# Designing a nanobody against phasin

The target was phasin from Alphaproteobacteria, possibly a single domain of it.

Target sequence: MATDKAPFEVPEQMRDFAEKSVDQARKAFDDFMSVTQKAISSAEESATAVQSGAADVQKKSLSFAEEHVDAAFKFAQSMVKAKDVEEMMRLQQDFLRGQMEALGEQARDLSDTAAKAAQEAGKAVKP

Starting nanobody, numbered sequentially along the chain: QVQLQESGGGLVQAGGSLRLSCAVSGSSSPALRTDWYRQAPGKQRELVASLTNYGTTIYADSVKGRFTITRDNAKNTVYLQMNSLKPEDTAVYYCHAKYLSDDYVGSTVNYWGQGTQVTVSS

Modelled complex:
């Protein structure tokens, strides 16, 4: 006879509410990030060449954080739509693997960017 | 399937301007970031400009103050305005976009255009 799957089901109304809540949180975060980006850009316009190199590292670090936050919201949306526990576990495994891969790529990219910034600072501040 | 189509390349005199366009089709969500890369003969492909979903811009030092990356969301198109062009800017320019994967949550997918030639004469 069929296995017992009845103990855990998420009503459609609760699923719809969770989806809307995630969407609202995403919009609020997007608005906050837009204001933050404008503030960073204004500060960079005042910076010297050496500070401009540091700003490039900061901007790239921020862009990577943005990617992780976007991925987290997409993961949350997928979990809300998951139909059973097996799908939820697969989504978790995929998310963790994808984020670990992204961190590796981002670490290499940041290392390269920091090396370039150090080289440019050395040219501007020759001992 | 996301497709990127570059346009706007060509031959231009030094000191002139060009605007490259990257039209995006086949996507229901915004890119995490969209970039312009370039590759001159015998050189490695290099990042020229980057624009994230939240408006962060990053430029190569060699183009700062001369190139501007912008986006028109209504047209789903990213632009690279290239001013004060130099012969050193001669290269094939590639549009690149990074998206969250629909199939493998947590992963990203990269798409590249075919490239557009920019030639700056002395």
């Amino acid at each position: 006879m069929a296995t017992d799957k009845a103990p855990f089901e998420v009503p459609e109304q609760m699923r719809d509410f969770a989806e809307k809540s995630v969407d609202q949180a995403r919009k609020a975060f997007d608005d906050f990030m837009s204001v933050t980006q404008k503030a960073i850009s204004s500060a960079e316009e005042s910076a010297t060449a050496v500070q401009s190199g540091a700003a490039d590292v900061q901007k790239k670090s921020l862009s990577f954080a943005e990617e992780h936050v976007d991925a987290a919201f997409k993961f949350a949306q997928s979990m809300v739509k998951a139909k059973d526990v097996e799908e939820m576990m697969r989504l978790q495994q995929d998310f963790l693997r994808g984020q670990m891969e992204a961190l590796g790529e981002q670490a290499r990219d940041l290392s390269d960017t920091a090396a370039k910034a150090a080289q440019e600072a050395g040219k501007a501040v020759k001992p | 399937q996301v497709q990127l189509q570059e346009s706007g390349g060509g031959l231009v005199q030094a000191g002139g301007s060009l605007r490259l366009s990257c039209a995006v089709s086949g996507s229901s969500s915004p890119a995490l970031r969209t970039d312009w890369y370039r590759q001159a003969p015998g050189k490695q492909r290099e990042l020229v400009a980057s624009l994230t979903n939240y408006g962060t811009t990053i430029y190569a030092d060699s183009v700062k103050g001369r190139f501007t990356i912008t986006r028109d969301n209504a047209k789903n198109t990213v632009y690279l305005q290239m001013n004060s062009l130099k012969p050193e800017d001669t290269a094939v320019y590639y549009c690149h976009a990074k998206y969250l994967s629909d199939d493998y949550v947590g992963s990203t997918v990269n798409y590249w255009g075919q490239g557009t030639q920019v030639t700056v004469s002395s």

All structures and outcomes here were predicted by computation, and none was measured.

## The CDR loops and the target helices

Design 1 combined T57D in CDR2 with G106A in CDR3. The original residues made backbone hydrogen bonds to target K59 and Q99, respectively. Relative to the template (the best design so far, here the starting nanobody), the pair was predicted to be very harmful. No reliable binding pose emerged. A methyl group may not fit where glycine lay against the helix, but either substitution could have been responsible.

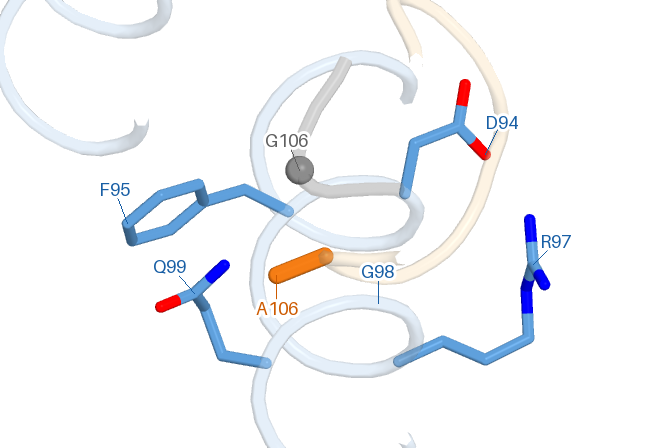
G106A overlaid on the template's pose near target F95, G98 and Q99, with the old side chain gray, the new one orange and target residues blue. Only one of the repeated predictions is pictured each time, with dashes for its possible hydrogen bonds; the text follows the consensus of the predictions, so the two can differ.

Design 2 made V109E, at a CDR3 position with no steady target contact. The predicted effect was negative. Glutamate made no steady contact either, so the interface did not explain the loss.

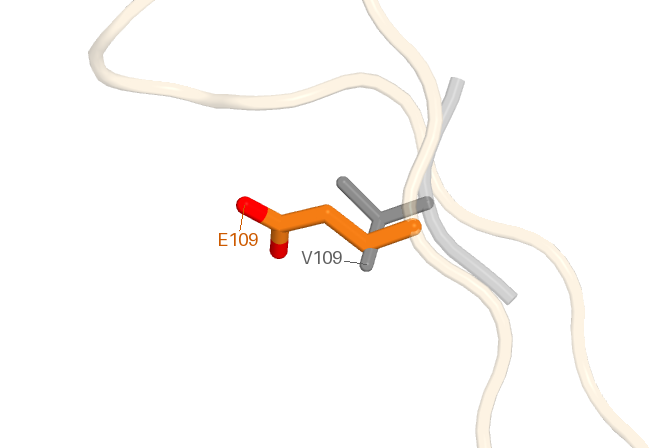
V109E, with no target residue near enough to draw.

Design 3 paired L32Y in CDR1 with S107G in CDR3. L32 had rested against target E67 and D70, while S107 only grazed target G98. The variant was predicted to bind more weakly and could not be placed with confidence. A bulky ring or a more flexible loop might have been the cause.

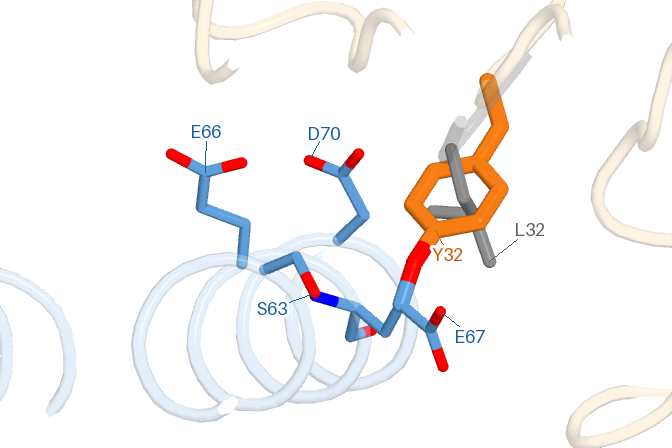
L32Y beside target S63, E66, E67 and D70.

Design 4 introduced V105I in CDR3. Valine had nestled among target K74, F75, L91 and F95, forming a backbone-to-backbone hydrogen bond with F95. The substitution was predicted to be harmless but no improvement, and the template stayed unchanged. Isoleucine kept these contacts and reached target S78, a gain perhaps offset by the loss of binder S101's backbone hydrogen bond to target K74.

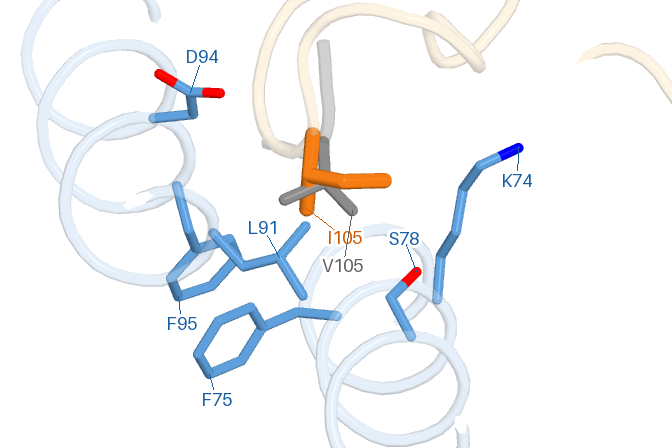
V105I among target K74, F75, S78, L91 and F95.

## CDR2 and the acidic patch

Design 5 carried Y54D. The tyrosine had lain against target F29, D30, M33, E66 and D70, hydrogen bonding to both aspartates. The predicted effect was strongly negative, with no dependable pose. The substitution probably both removed packing surface and placed a negative charge among three target carboxylates.

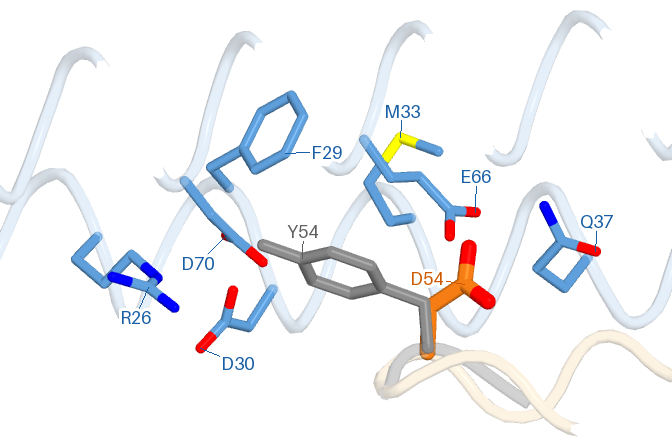
Y54D overlaid on the template's pose near target F29, D30, M33, E66 and D70.

Design 6 joined T52S with N53R. Binder T52 had touched target S63 and hydrogen bonded to E66, while binder N53 scarcely reached target D70. This design was predicted to bind more tightly and became the template. Serine kept the hydrogen bond but lost the S63 contact. Arginine lay against D70 and formed a salt bridge with it, which plausibly outweighed repulsion from nearby target R26, although neither substitution was tested alone.

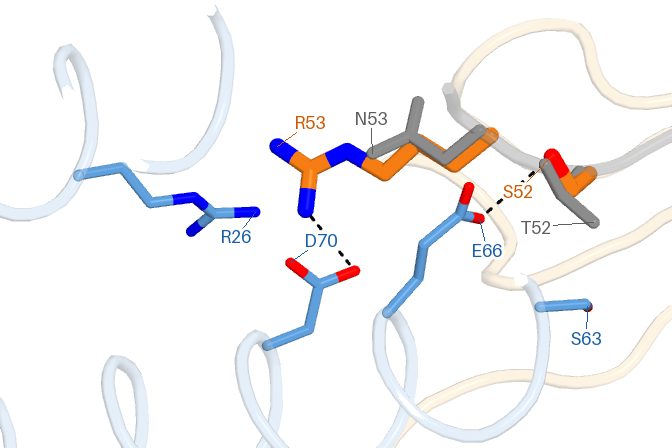
T52S and N53R with target R26, S63, E66 and D70.

## CDR3 and CDR1

Design 7 combined S101Y and V105T. S101 had made a backbone hydrogen bond to target K74, and V105 had contacted target K74, F75 and L91 while bonding to the backbone of F95. Together they were predicted to be very harmful, leaving the pose uncertain. Threonine's hydroxyl may have suited this largely nonpolar site poorly, though the large tyrosine could also have interfered.

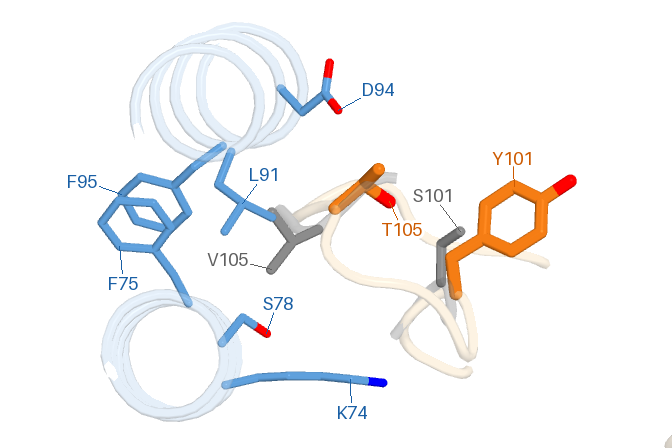
V105T and S101Y near target K74, F75, L91 and F95.

Design 8 made D103P, replacing an aspartate that only brushed target R90. The nanobody was predicted to bind much more weakly, and no convincing pose was found. So slight a contact hardly explained this. Proline restricts the backbone and may have distorted CDR3.

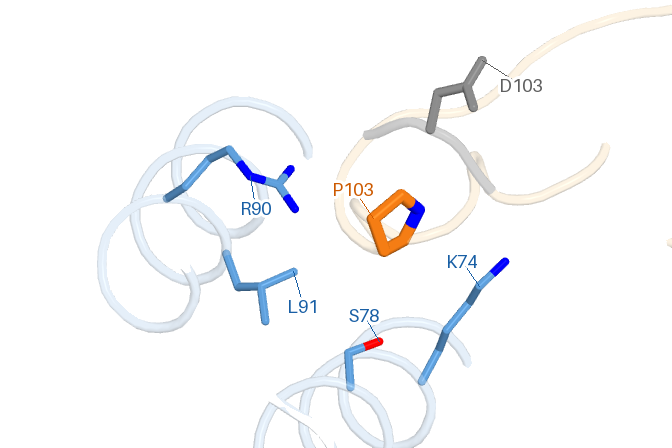
D103P overlaid on the template's pose near target K74, S78, R90 and L91.

Design 9 paired L32S with D102E. L32 had leaned on target E67 and D70, and D102 had formed a salt bridge with target K74. The predicted effect was negative. Glutamate preserved the bridge, but serine hardly reached leucine's former partners, and binder V105 traded packing against target K74 for F95. Lost packing at position 32 was a plausible cause, though not an isolated one.

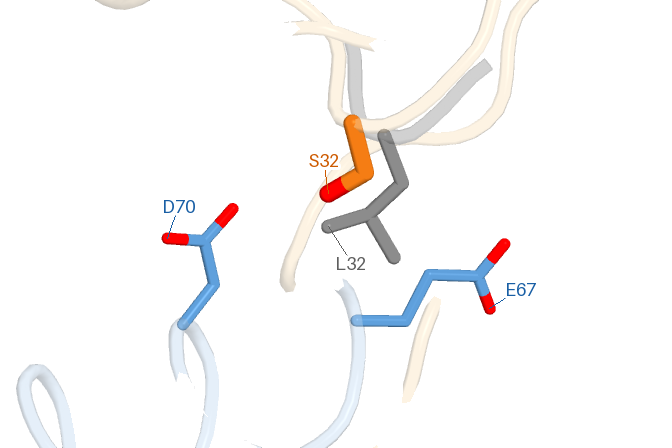
L32S beside target E67 and D70.

Design 10 combined R33W and G106P. In this template, R33 lightly touched target S63, F64 and E67, and G106 made its backbone hydrogen bond to target Q99. The pair was predicted to be severely harmful and gave no reliable pose. Proline lacks an amide hydrogen and cannot adopt many of glycine's conformations, so it may have disrupted that bond. Tryptophan's bulk was another possible cause.

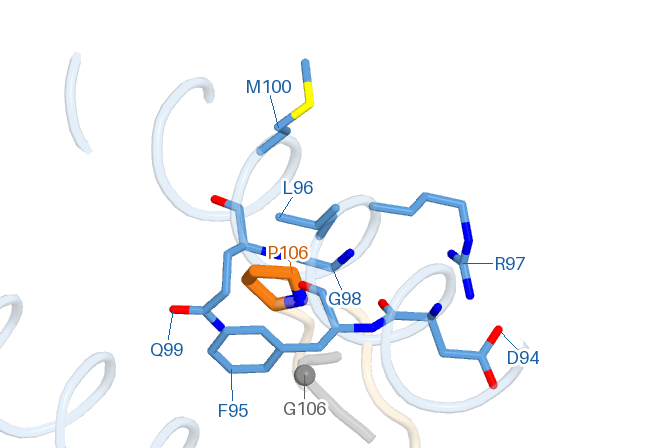
G106P overlaid on the template's pose near target F95, G98 and Q99.

## CDR2 and CDR1 among the charged residues

Design 11 introduced I58D in CDR2, where isoleucine had packed against target K59 and K60. It was predicted to be harmful. Aspartate lost that packing and sat near target D56, whose like charge probably repelled it. New contacts elsewhere, from binder R53 to target D30 and from binder T56 to target Q37, apparently did not compensate.

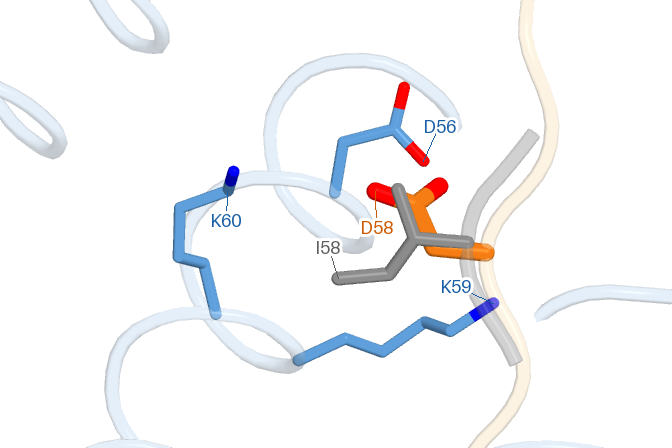
I58D with target D56, K59 and K60.

Design 12 made Y54R. In the template, the tyrosine touched target D30, E66 and D70 and hydrogen bonded to both aspartates. The substitution was predicted to be helpful and was carried forward. Arginine formed salt bridges with all three acids, packed against target F29, M33 and E66, and made a backbone hydrogen bond to E66. Its long chain probably stood in for the ring while its charge complemented the patch, consistent with the opposite result for aspartate.

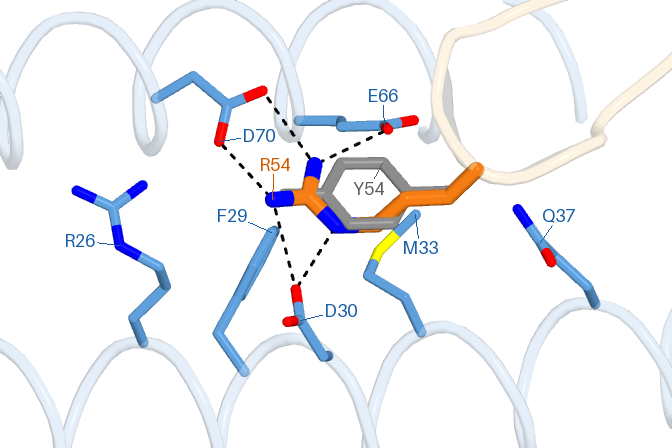
Y54R among target F29, D30, M33, E66 and D70.

Design 13 paired L32F with R54K. L32 had contacted target E67 and D70, while R54 had bridged the three acids and touched target F29 and M33. The predicted effect was strongly negative. The pose shifted: phenylalanine lay against target E66 and E67, and lysine touched E66 but kept only the salt bridge to D30. Binder R33 lost a salt bridge to target E67, binder S52 its hydrogen bond to E66, and binder L100 its packing against A71. Lysine probably could not span the acids as arginine's broad guanidinium group had, but phenylalanine may also have displaced the binder.

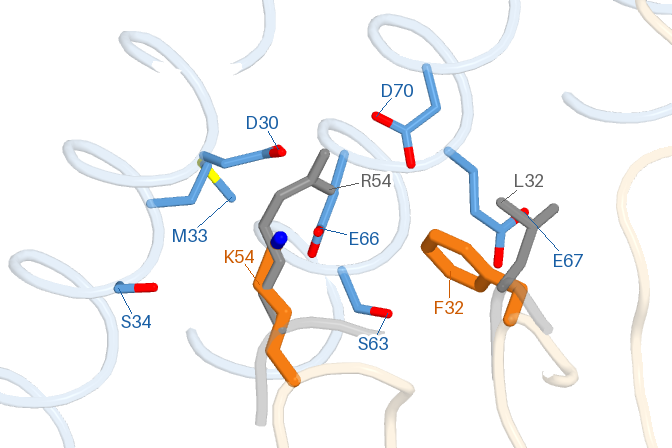
R54K and L32F near target D30, M33, E66, E67 and D70.

Design 14 made L32R alone, again replacing the leucine beside target E67 and D70. It was predicted to bind much more weakly. The arginine formed salt bridges with target E66 and D70, yet binder S52 and R54 lost hydrogen bonds to E66, and binder V105 lost contact with target K74. The added charge may have competed for acids that CDR2 already engaged, so that new salt bridges came at the cost of an existing network.

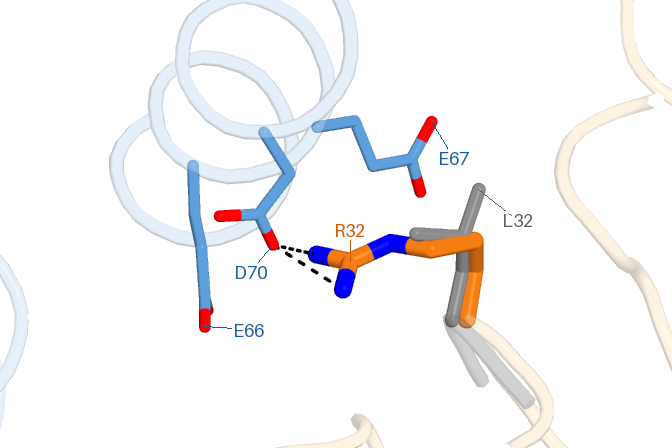
L32R beside target E66, E67 and D70.

Design 15 carried I58R, at the isoleucine resting on target K59 and K60. It was predicted to be very harmful, and the binder could not be placed reliably. The lysines probably repelled arginine. Since both charges had fared poorly here, the site appeared to favor nonpolar packing against the lysines' hydrocarbon stems.

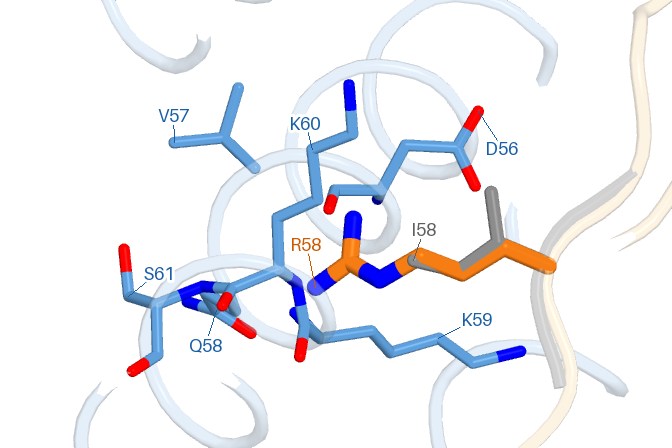
I58R overlaid on the template's pose near target D56, K59 and K60.

## The CDR2 and CDR3 contact surfaces

Design 16 combined T56I and S101D. In the template, T56 touched target K59, and S101 made a backbone hydrogen bond to target K74. The predicted effect was positive, and both substitutions were kept. Isoleucine packed against target M33, Q37, K59, L62 and S63, whereas aspartate lost the hydrogen bond and only grazed K74. Broader packing seemed the likelier explanation, but the two contributions were not separated.

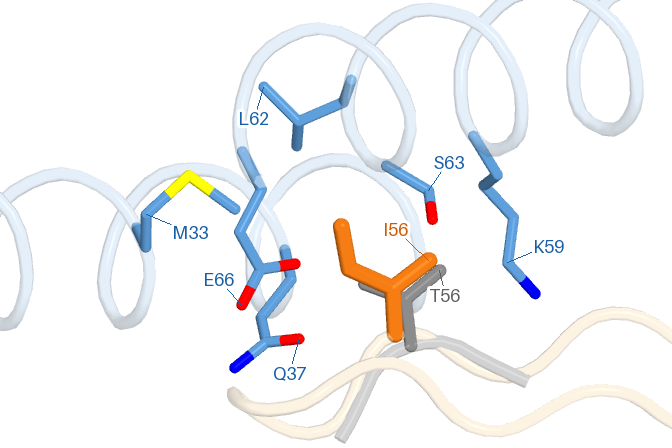
T56I among target M33, Q37, K59, L62 and S63.

## The whole interface

Design 16 was the best overall. With T52S, N53R, Y54R, T56I and S101D, it had a confidently modelled interface and was predicted to bind much more tightly than the starting nanobody.

Final sequence: QVQLQESGGGLVQAGGSLRLSCAVSGSSSPALRTDWYRQAPGKQRELVASLSRRGITIYADSVKGRFTITRDNAKNTVYLQMNSLKPEDTAVYYCHAKYLDDDYVGSTVNYWGQGTQVTVSS

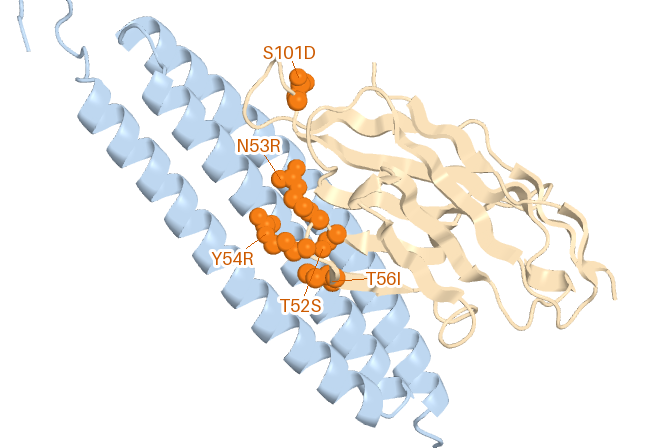
The final complex, with the target pale blue, the binder pale orange and side chains that differ from the start as orange spheres.

The predictions favored a CDR2 that met the target's acidic patch of D30, E66 and D70 with positive charge. The clearest case was arginine at binder position 54, accompanied by arginine at 53 and a small hydrogen-bonding residue at 52. Binder R33 and K98 added salt bridges to target E67, binder K64 to target D56, and binder D102 to target K74.

Around these charges, the predictions favored aliphatic side chains on the binder: leucine at 32, isoleucine at 56 and 58, and valine or isoleucine at 105 against target F75, L91 and F95. They disfavored aspartate at binder position 54, either charge at 58, arginine at 32, proline at 103 and glutamate at 109. Paired substitutions gave less direct grounds for keeping binder G106 and for avoiding aromatic or small polar residues at 32.